# Mutating a nanobody against a plasmid maintenance system killer

The target is the plasmid maintenance system killer protein of Chitinophaga barathri, or possibly one domain of it.

Target sequence: MIKSFRSKALRACWVDDNCYKLPQSILNKIRWILQIVDLAQAVPDDLCQLDLHPLKGNYKGYWSVKVNGNYRIVFTFINGNAYDVDYIDYH

Starting nanobody, numbered sequentially along the chain: QVQLVESGGGLVQPGGSLRLSCVDSRSIVSTSASNWYRQAPGKERELVAALDPSGRTKYADSVKGRFTISRDNAKNTVYLQMRDLKPEDTAVYYCNLLSYGGGTGSPWGQGTQVTVSS

Predicted complex (target, then binder):
Amino acid sequence: MIKSFRSKALRACWVDDNCYKLPQSILNKIRWILQIVDLAQAVPDDLCQLDLHPLKGNYKGYWSVKVNGNYRIVFTFINGNAYDVDYIDYH
Amino acid sequence: QVQLVESGGGLVQPGGSLRLSCVDSRSIVSTSASNWYRQAPGKERELVAALDPSGRTKYADSVKGRFTISRDNAKNTVYLQMRDLKPEDTAVYYCNLLSYGGGTGSPWGQGTQVTVSS
């Protein structure tokens, strides 16, 4: 279950159904990813349909799901819950 | 433009049952993340049930044990089976299907009215 966000844009979209700050051309993909993450009970097992990778360095302990060429949704996952969900530029 | 169509609503007595259906010709139900929302007069739209592509479900606390979200991949249809209906379940019910391909399509159809009244 998603419990917290770092991204204000993702929080507004997920919590308030106000998604205008997100790229509209990929909005349904972003929401699709969030719903699968929200319903996941174990990582990585329950997210195998996503392009999921663990992160290193400054994002150690985070998982990453590719949205498009440059952007990812990242989060930590503990005991069936996702925390600090963020929408970041990936280089 | 073809949009998502909800059906199966109606007037029912307390304790009754209804099954709602959702079809969107632009979506493949088996790979979609599926949702049912409802909106009662004067209230915000709320999530009632969710179903992910792997078959995992989530329900609002107010409907747990009474409502079941499901899908029929052969008919490309998502269902909400509602049992033991209560006056507080009175609302317009909306279906929403999300897919991997993304897009900017409208998330909402016209909805289907459910009225629970003696």
């Amino acid at each position: 279950m998603i419990k917290s966000f770092r991204s204000k844009a993702l929080r507004a979209c997920w919590v308030d159904d106000n998604c205008y700050k997100l790229p509209q051309s990929i909005l349904n993909k972003i929401r699709w990813i969030l719903q699968i993450v929200d319903l996941a009970q174990a990582v990585p097992d329950d997210l195998c349909q996503l392009d999921l990778h663990p992160l290193k360095g400054n994002y150690k302990g985070y998982w990453s799901v590719k949205v498009n060429g440059n952007y990812r949704i990242v989060f930590t996952f503990i005991n069936g819950n996702a925390y600090d969900v963020d929408y970041i530029d990936y280089h | 433009q073809v949009q998502l169509v909800e059906s199966g609503g109606g007037l029912v007595q307390p304790g009754g049952s209804l099954r709602l259906s959702c079809v969107d010709s632009r979506s493949i139900v088996s790979t979609s993340a599926s949702n049912w929302y409802r909106q009662a007069p004067g209230k915000e739209r709320e999530l009632v049930a969710a179903l992910d592509p792997s078959g995992r479900t989530k329900y609002a606390d107010s409907v747990k044990g009474r409502f079941t979200i499901s899908r029929d991949n052969a008919k490309n249809t998502v269902y909400l089976q509602m049992r033991d209906l209560k006056p507080e379940d009175t609302a317009v019910y909306y279906c929403n299907l999300l897919s991997y391909g993304g897009g900017t399509g409208s998330p909402w159809g016209q909805g289907t009215q459910v009225t629970v009244s003696s």

All structures and binding effects described here are computed, and none is measured.

## Round 1: R56→Y

Binder R56, in CDR2, lies against target L39 and forms a salt bridge with target D46. The variant's affinity is estimated to be lower than that of the starting design, which remains the reference. No reliable binding geometry emerges, plausibly because neutral tyrosine cannot replace the charge pairing.

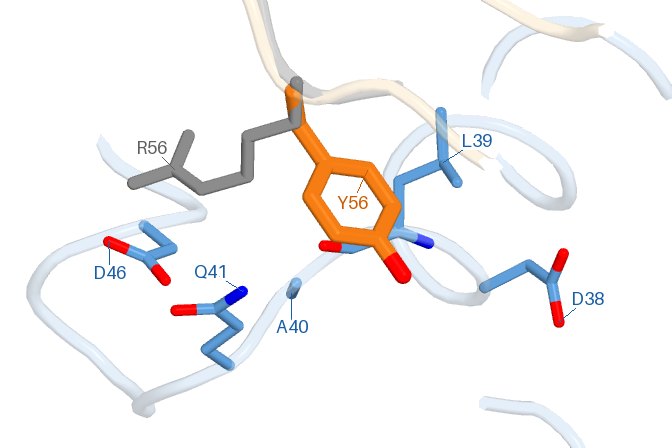
R56→Y overlaid on the reference pose near target L39 and D46, with the old side chain gray, the new one orange and target residues blue. Each close-up shows one of several predicted models, with close polar atoms joined by dashes; some don't hold up in repeat predictions, and the text doesn't count them.

## Round 2: L98→N + T104→P

In CDR3, L98 rests against target R31 and W32, and T104 against target Q24. With both mutations present, the binder's hold is predicted to loosen. The model cannot place this variant with confidence, and neither mutation can be singled out.

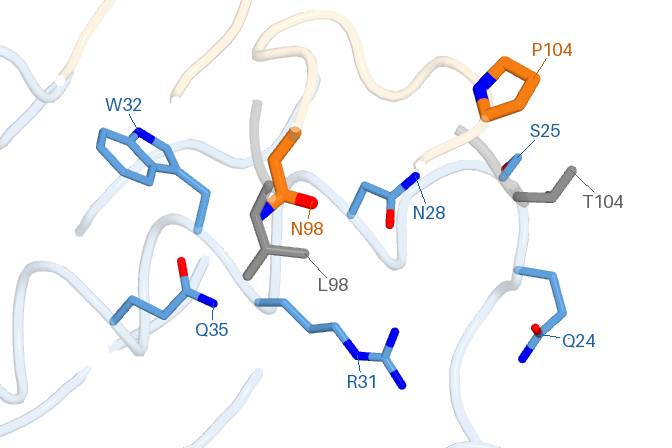
L98→N + T104→P beside target Q24, R31 and W32.

## Round 3: T57→N + S99→G

T57 in CDR2 grazes target L39, while S99 in CDR3 brushes target N28, K29 and W32. This pair is predicted to bind more loosely. Its placement is uncertain, and such faint original contacts do not explain the loss.

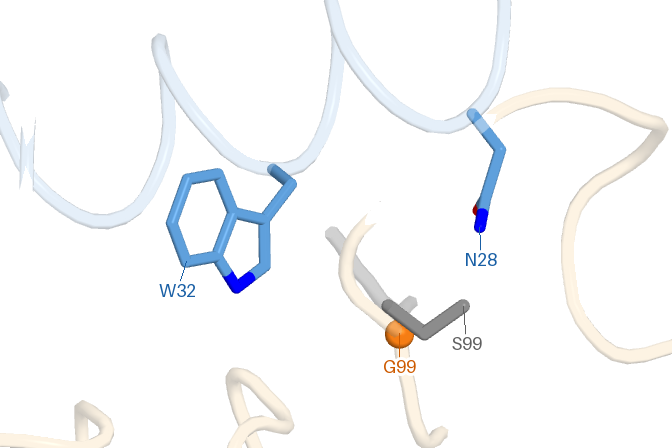
S99→G near target N28 and W32.

## Round 4: G101→L + T104→P

G101 in CDR3 has no lasting contact with the target, and T104 leans on target Q24. Affinity is estimated to be higher, making this variant the reference. L101 also lacks a steady partner, P104 skims target Q24, S25 and N28, and binder Y100 loses contact with target K29. Replacing glycine and adding proline may together stiffen the loop, though the contacts show no cause.

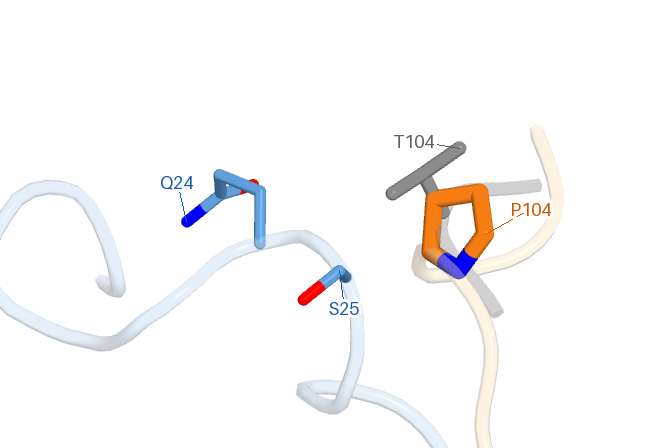
T104→P next to target Q24 and S25.

## Round 5: P104→D

Binder P104 lightly touches target Q24, S25 and N28. With aspartate here, the predicted hold loosens. D104 only skims Q24 and S25, while binder D52 gains contact with target I36. Losing proline's backbone restraint, or adding an unpaired charge, may be the cost.

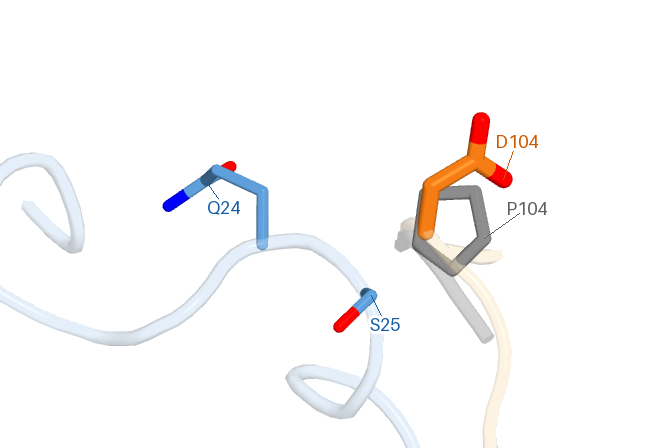
P104→D next to target Q24 and S25.

## Round 6: L98→N

Binder L98 sits against target R31 and W32. The variant is predicted to bind much like the reference and is not kept. N98 retains both contacts and hydrogen-bonds to target Q35, but binder S34 loses its backbone hydrogen bond to that residue, possibly an even trade.

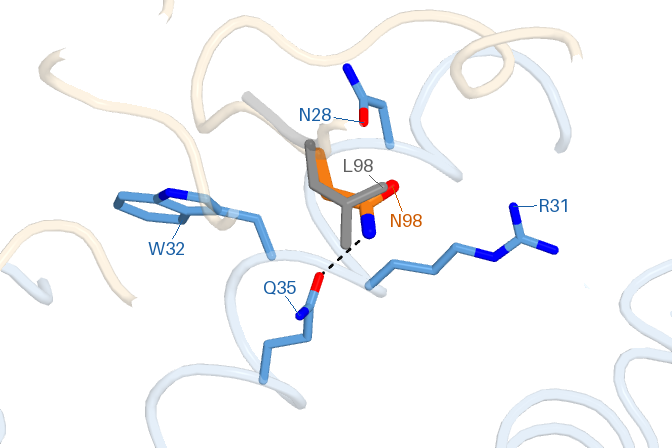
L98→N among target R31, W32 and Q35.

## Round 7: A33→V

A33, in CDR1, contacts target Q35. Estimated affinity is close to that of the reference, which stays. The larger valine also reaches target W32 and I36, and binder L98 meets Q35. However, binder S34 loses its bond to Q35 and binder P53 leaves W32, so gains and losses may cancel.

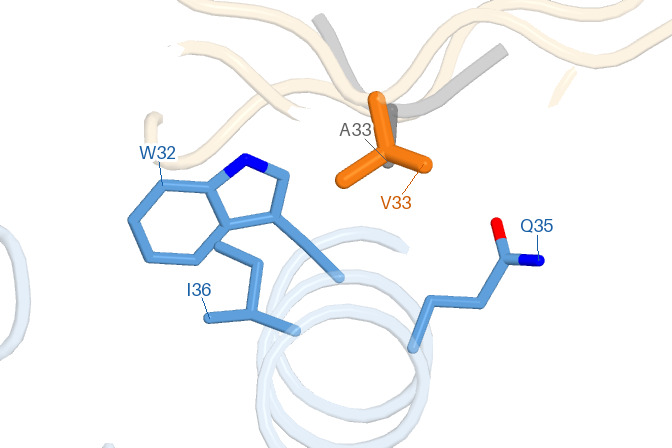
A33→V against target W32, Q35 and I36.

## Round 8: G102→L

G102, in CDR3, brushes target S25, N28 and K29. With leucine here, the hold is expected to loosen sharply. No dependable complex is modelled. The loop may need glycine's small size or unusual backbone angles at this spot.

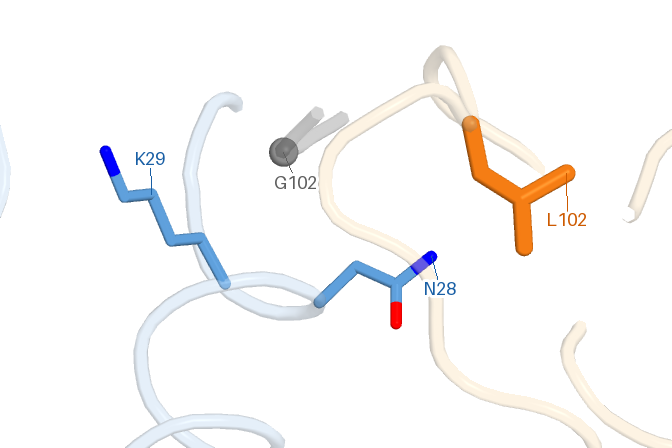
G102→L overlaid on the reference pose near target N28 and K29.

## Round 9: D52→S

D52, in CDR2, lies against target L39. The variant is predicted to bind far more tightly and becomes the reference. S52 keeps that contact while its neighbours rearrange: binder P53 trades target W32 for Q49, S54 hydrogen-bonds to target D46, and R56 meets target Q41. Removing a negative charge beside a leucine and near an acidic patch probably lets CDR2 settle.

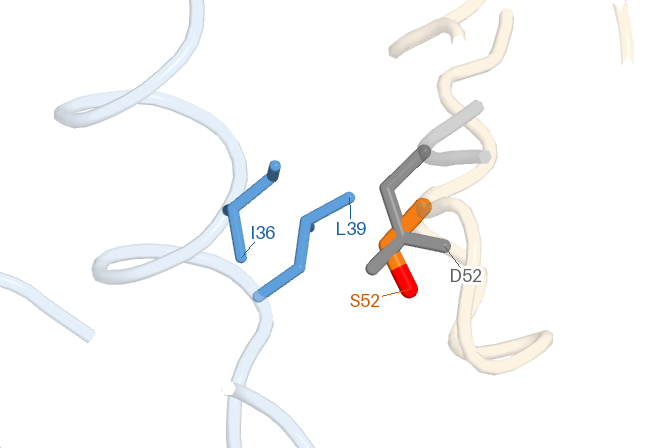
D52→S beside target I36 and L39.

## Round 10: L51→M + P53→F

In CDR2, L51 grazes target Q35 and L39, and P53 nestles against target I36 and Q49. Affinity is estimated to be far lower, with no trustworthy pose. Phenylalanine could crowd the site or alter the turn, but the methionine may also contribute.

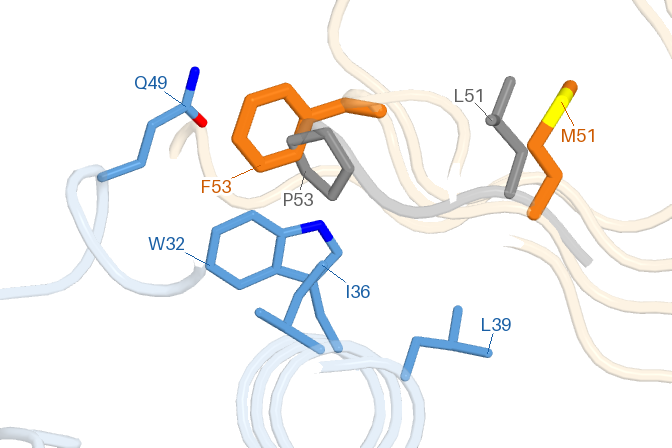
L51→M + P53→F near target I36, L39 and Q49.

## Round 11: G103→T

G103, in CDR3, makes backbone-to-backbone hydrogen bonds with target S25, L27 and N28. With threonine here, the predicted hold loosens. T103 keeps a backbone bond only to N28, and binder S34 and L101 lose theirs to target Q35 and N28, respectively. A branched side chain probably hinders the close approach that glycine allows.

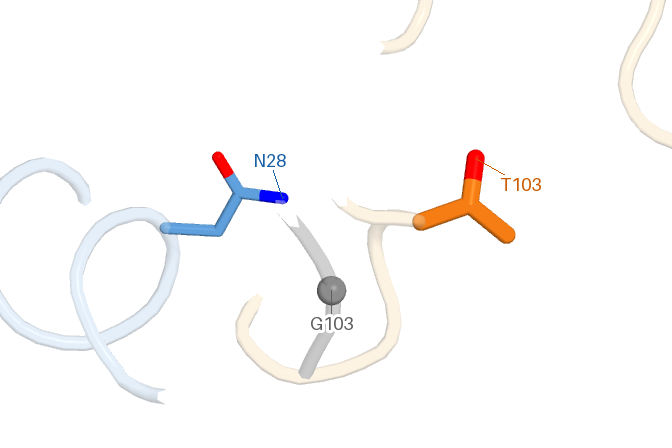
G103→T at target N28, with the old binder superposed on the new pose.

## Round 12: S34→T + P104→M

S34, in CDR1, has a backbone hydrogen bond to target Q35, and P104 skims target Q24 and L27. This pair is predicted to bind more loosely. T34 merely grazes Q35, M104 grazes target N28, and binder L101 and G103 lose their backbone bonds to N28. CDR3 seems less well seated, though either mutation could be responsible.

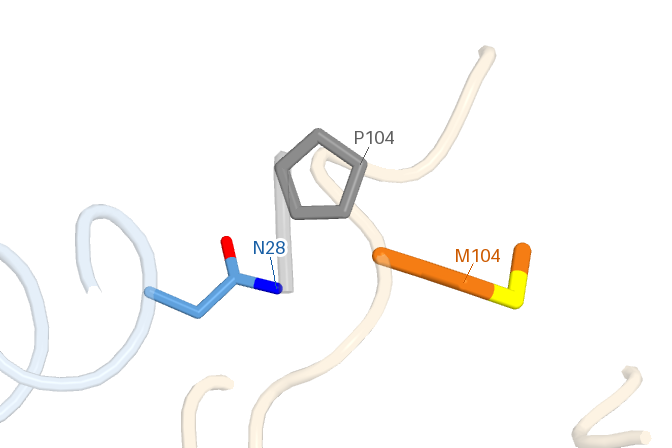
P104→M near target N28, with the old binder superposed on the new pose.

## Round 13: N35→R + P104→F

Binder N35, in CDR1, hydrogen-bonds to target Q35, while P104 lightly touches target Q24 and L27. Estimated affinity is far lower, and the binding mode is unresolved. Arginine may be too long to reproduce the bond, but its effect cannot be separated from losing the proline.

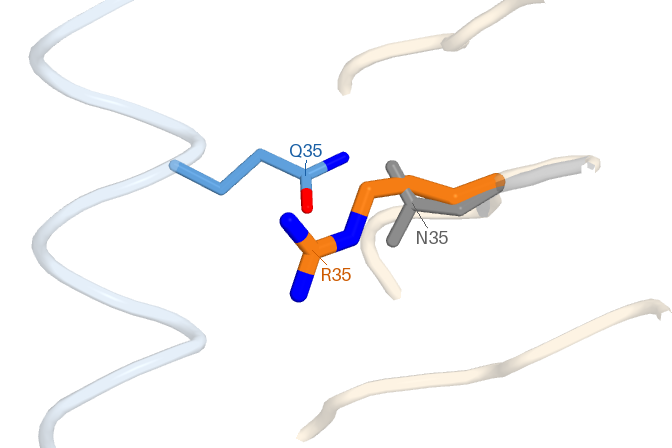
N35→R overlaid on the reference pose at target Q35.

## Round 14: Y100→L

Y100, in CDR3, rests against target W32. With leucine here, the hold is predicted to loosen greatly. L100 hardly reaches W32 and the pose shifts. Binder S34, L101 and G103 lose backbone bonds to target Q35, N28 and S25, respectively. The aromatic contact probably anchors the surrounding interface.

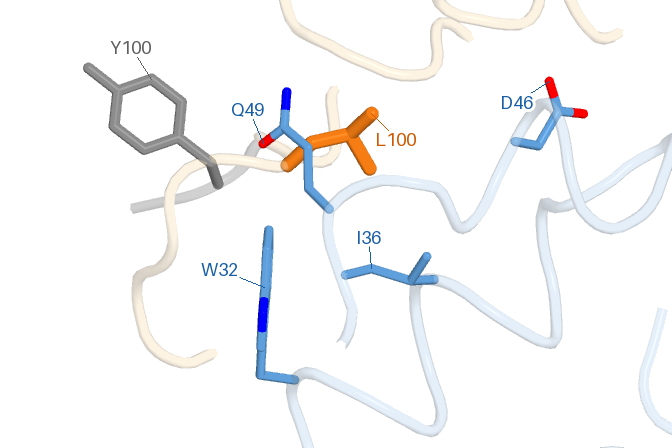
Y100→L near target W32 and I36, with the old binder superposed on the new pose.

## Round 15: K58→R + L98→N

K58, in CDR2, forms a salt bridge with target D38 and touches L39, while L98 contacts target R31, W32 and Q35. The pair is predicted to bind more tightly and becomes the reference.

R58 keeps lysine's interactions, reaches target M1 and hydrogen-bonds to the D38 backbone. N98 hydrogen-bonds to Q35 and the R31 backbone. Binder Y100 regains target K29, although binder R56 leaves L39, and S34 and L101 lose their backbone bonds. The new polar links plausibly outweigh these losses. L98→N alone changed little in round 6, but in a different background, so the credit stays with the pair.

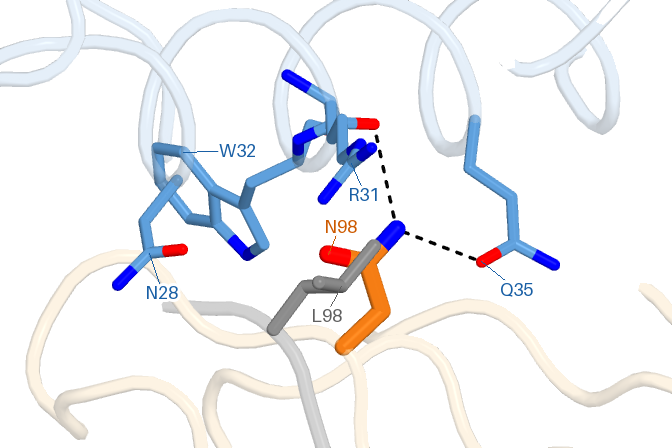
L98→N among target R31, W32 and Q35.

## Round 16: N98→E

Binder N98 hydrogen-bonds to target Q35 and the backbone of target R31. Affinity is estimated to be far lower, with no convincing complex. Glutamate cannot donate a hydrogen bond to a backbone carbonyl. Since nonpolar leucine is tolerated here, however, burying a charge is the likelier problem.

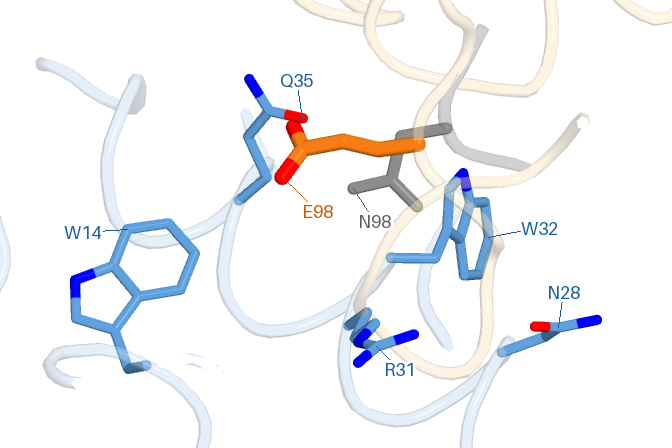
N98→E overlaid on the reference pose near target R31, W32 and Q35.

## Round 17: Y100→I

Binder Y100 lies against target K29 and W32. With isoleucine here, the hold is expected to loosen sharply, and the model finds no secure placement. As with leucine, hydrophobicity alone seems a poor substitute for a broad, flat ring.

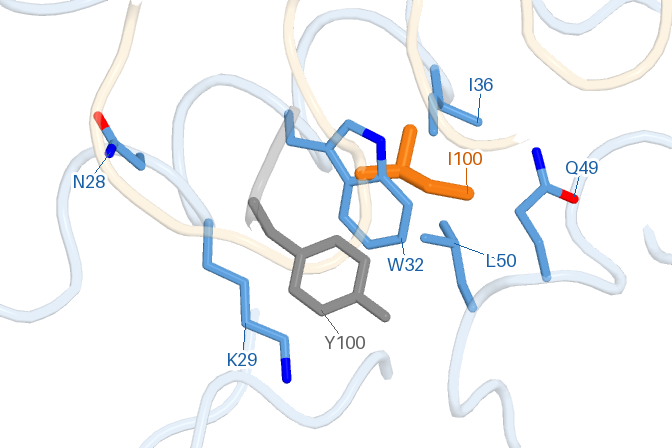
Y100→I overlaid on the reference pose near target K29 and W32.

## Round 18: R56→Y + S99→G

R56 contacts target Q41 and pairs with target D46, while S99 brushes target N28 and W32. The variant is predicted to bind far more loosely, without a credible pose. Losing the salt bridge fits round 1, though S99→G, also present in round 3, may add to the damage.

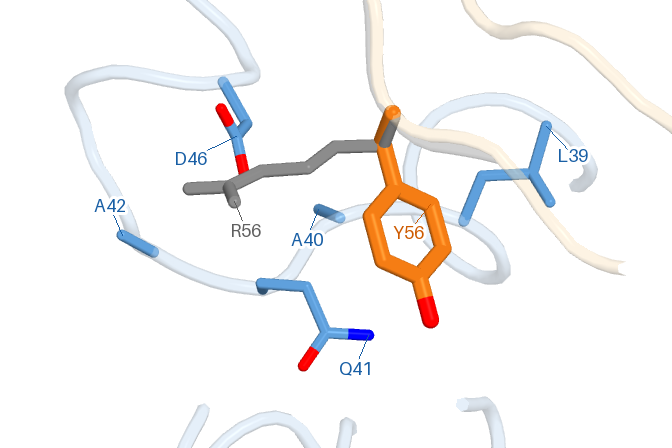
R56→Y overlaid on the reference pose near target Q41 and D46.

## Round 19: A33→V + S99→H

A33 touches target Q35, and S99 skims target N28 and W32. Affinity is estimated to be higher, and this variant becomes the reference. V33 extends across target Q35, I36 and L39, while H99 still only skims N28 and W32. Fuller hydrophobic packing may help, but valine alone made little difference in round 7, so histidine or the changed background may matter too.

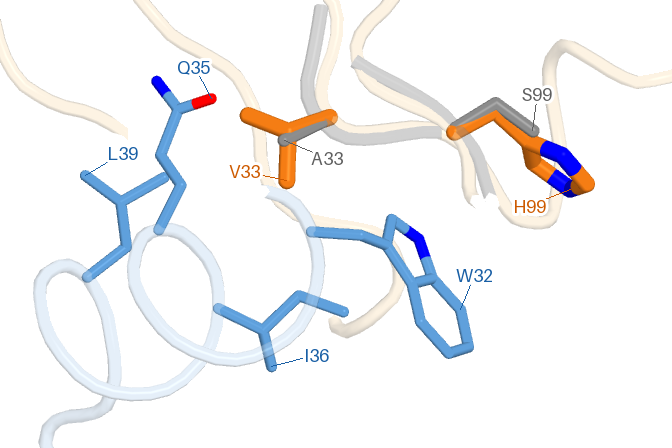
A33→V + S99→H near target W32, Q35, I36 and L39.

## The final design

The round 19 variant is the best overall, with a confidently modelled interface and far stronger predicted binding than the start. It carries A33→V + D52→S + K58→R + L98→N + S99→H + G101→L + T104→P.

Final sequence: QVQLVESGGGLVQPGGSLRLSCVDSRSIVSTSVSNWYRQAPGKERELVAALSPSGRTRYADSVKGRFTISRDNAKNTVYLQMRDLKPEDTAVYYCNLNHYLGGPGSPWGQGTQVTVSS

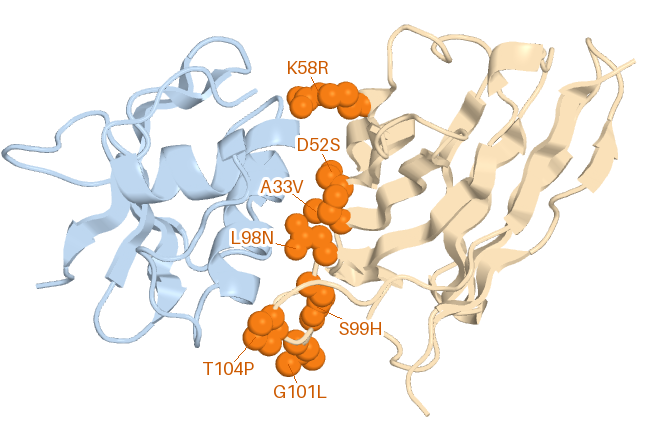
The final complex, with the target pale blue, the binder pale orange and the mutated side chains as orange spheres.

## What this target wants

The predictions favor a binder that follows the target's helical face from N28 to L39. Target W32 is best met by an aromatic ring at binder position 100. Target Q35 suits short neutral amides, binder N35 and N98, while target I36 and L39 take compact nonpolar partners such as V33 and P53.

At the acidic patch, the predictions favor arginines at binder 56 and 58, facing target D46 and D38, and a small, uncharged serine at 52. Near target N28, they favor glycines at binder 102 and 103 and proline at 104, apparently for loop shape and backbone hydrogen bonding.

They disfavor acidic residues at binder 52, 98 and 104, leucine or isoleucine at 100, tyrosine at 56, and bulk in place of either glycine. Large residues at 35 and 53 are suspect too, though each was tried only alongside another mutation.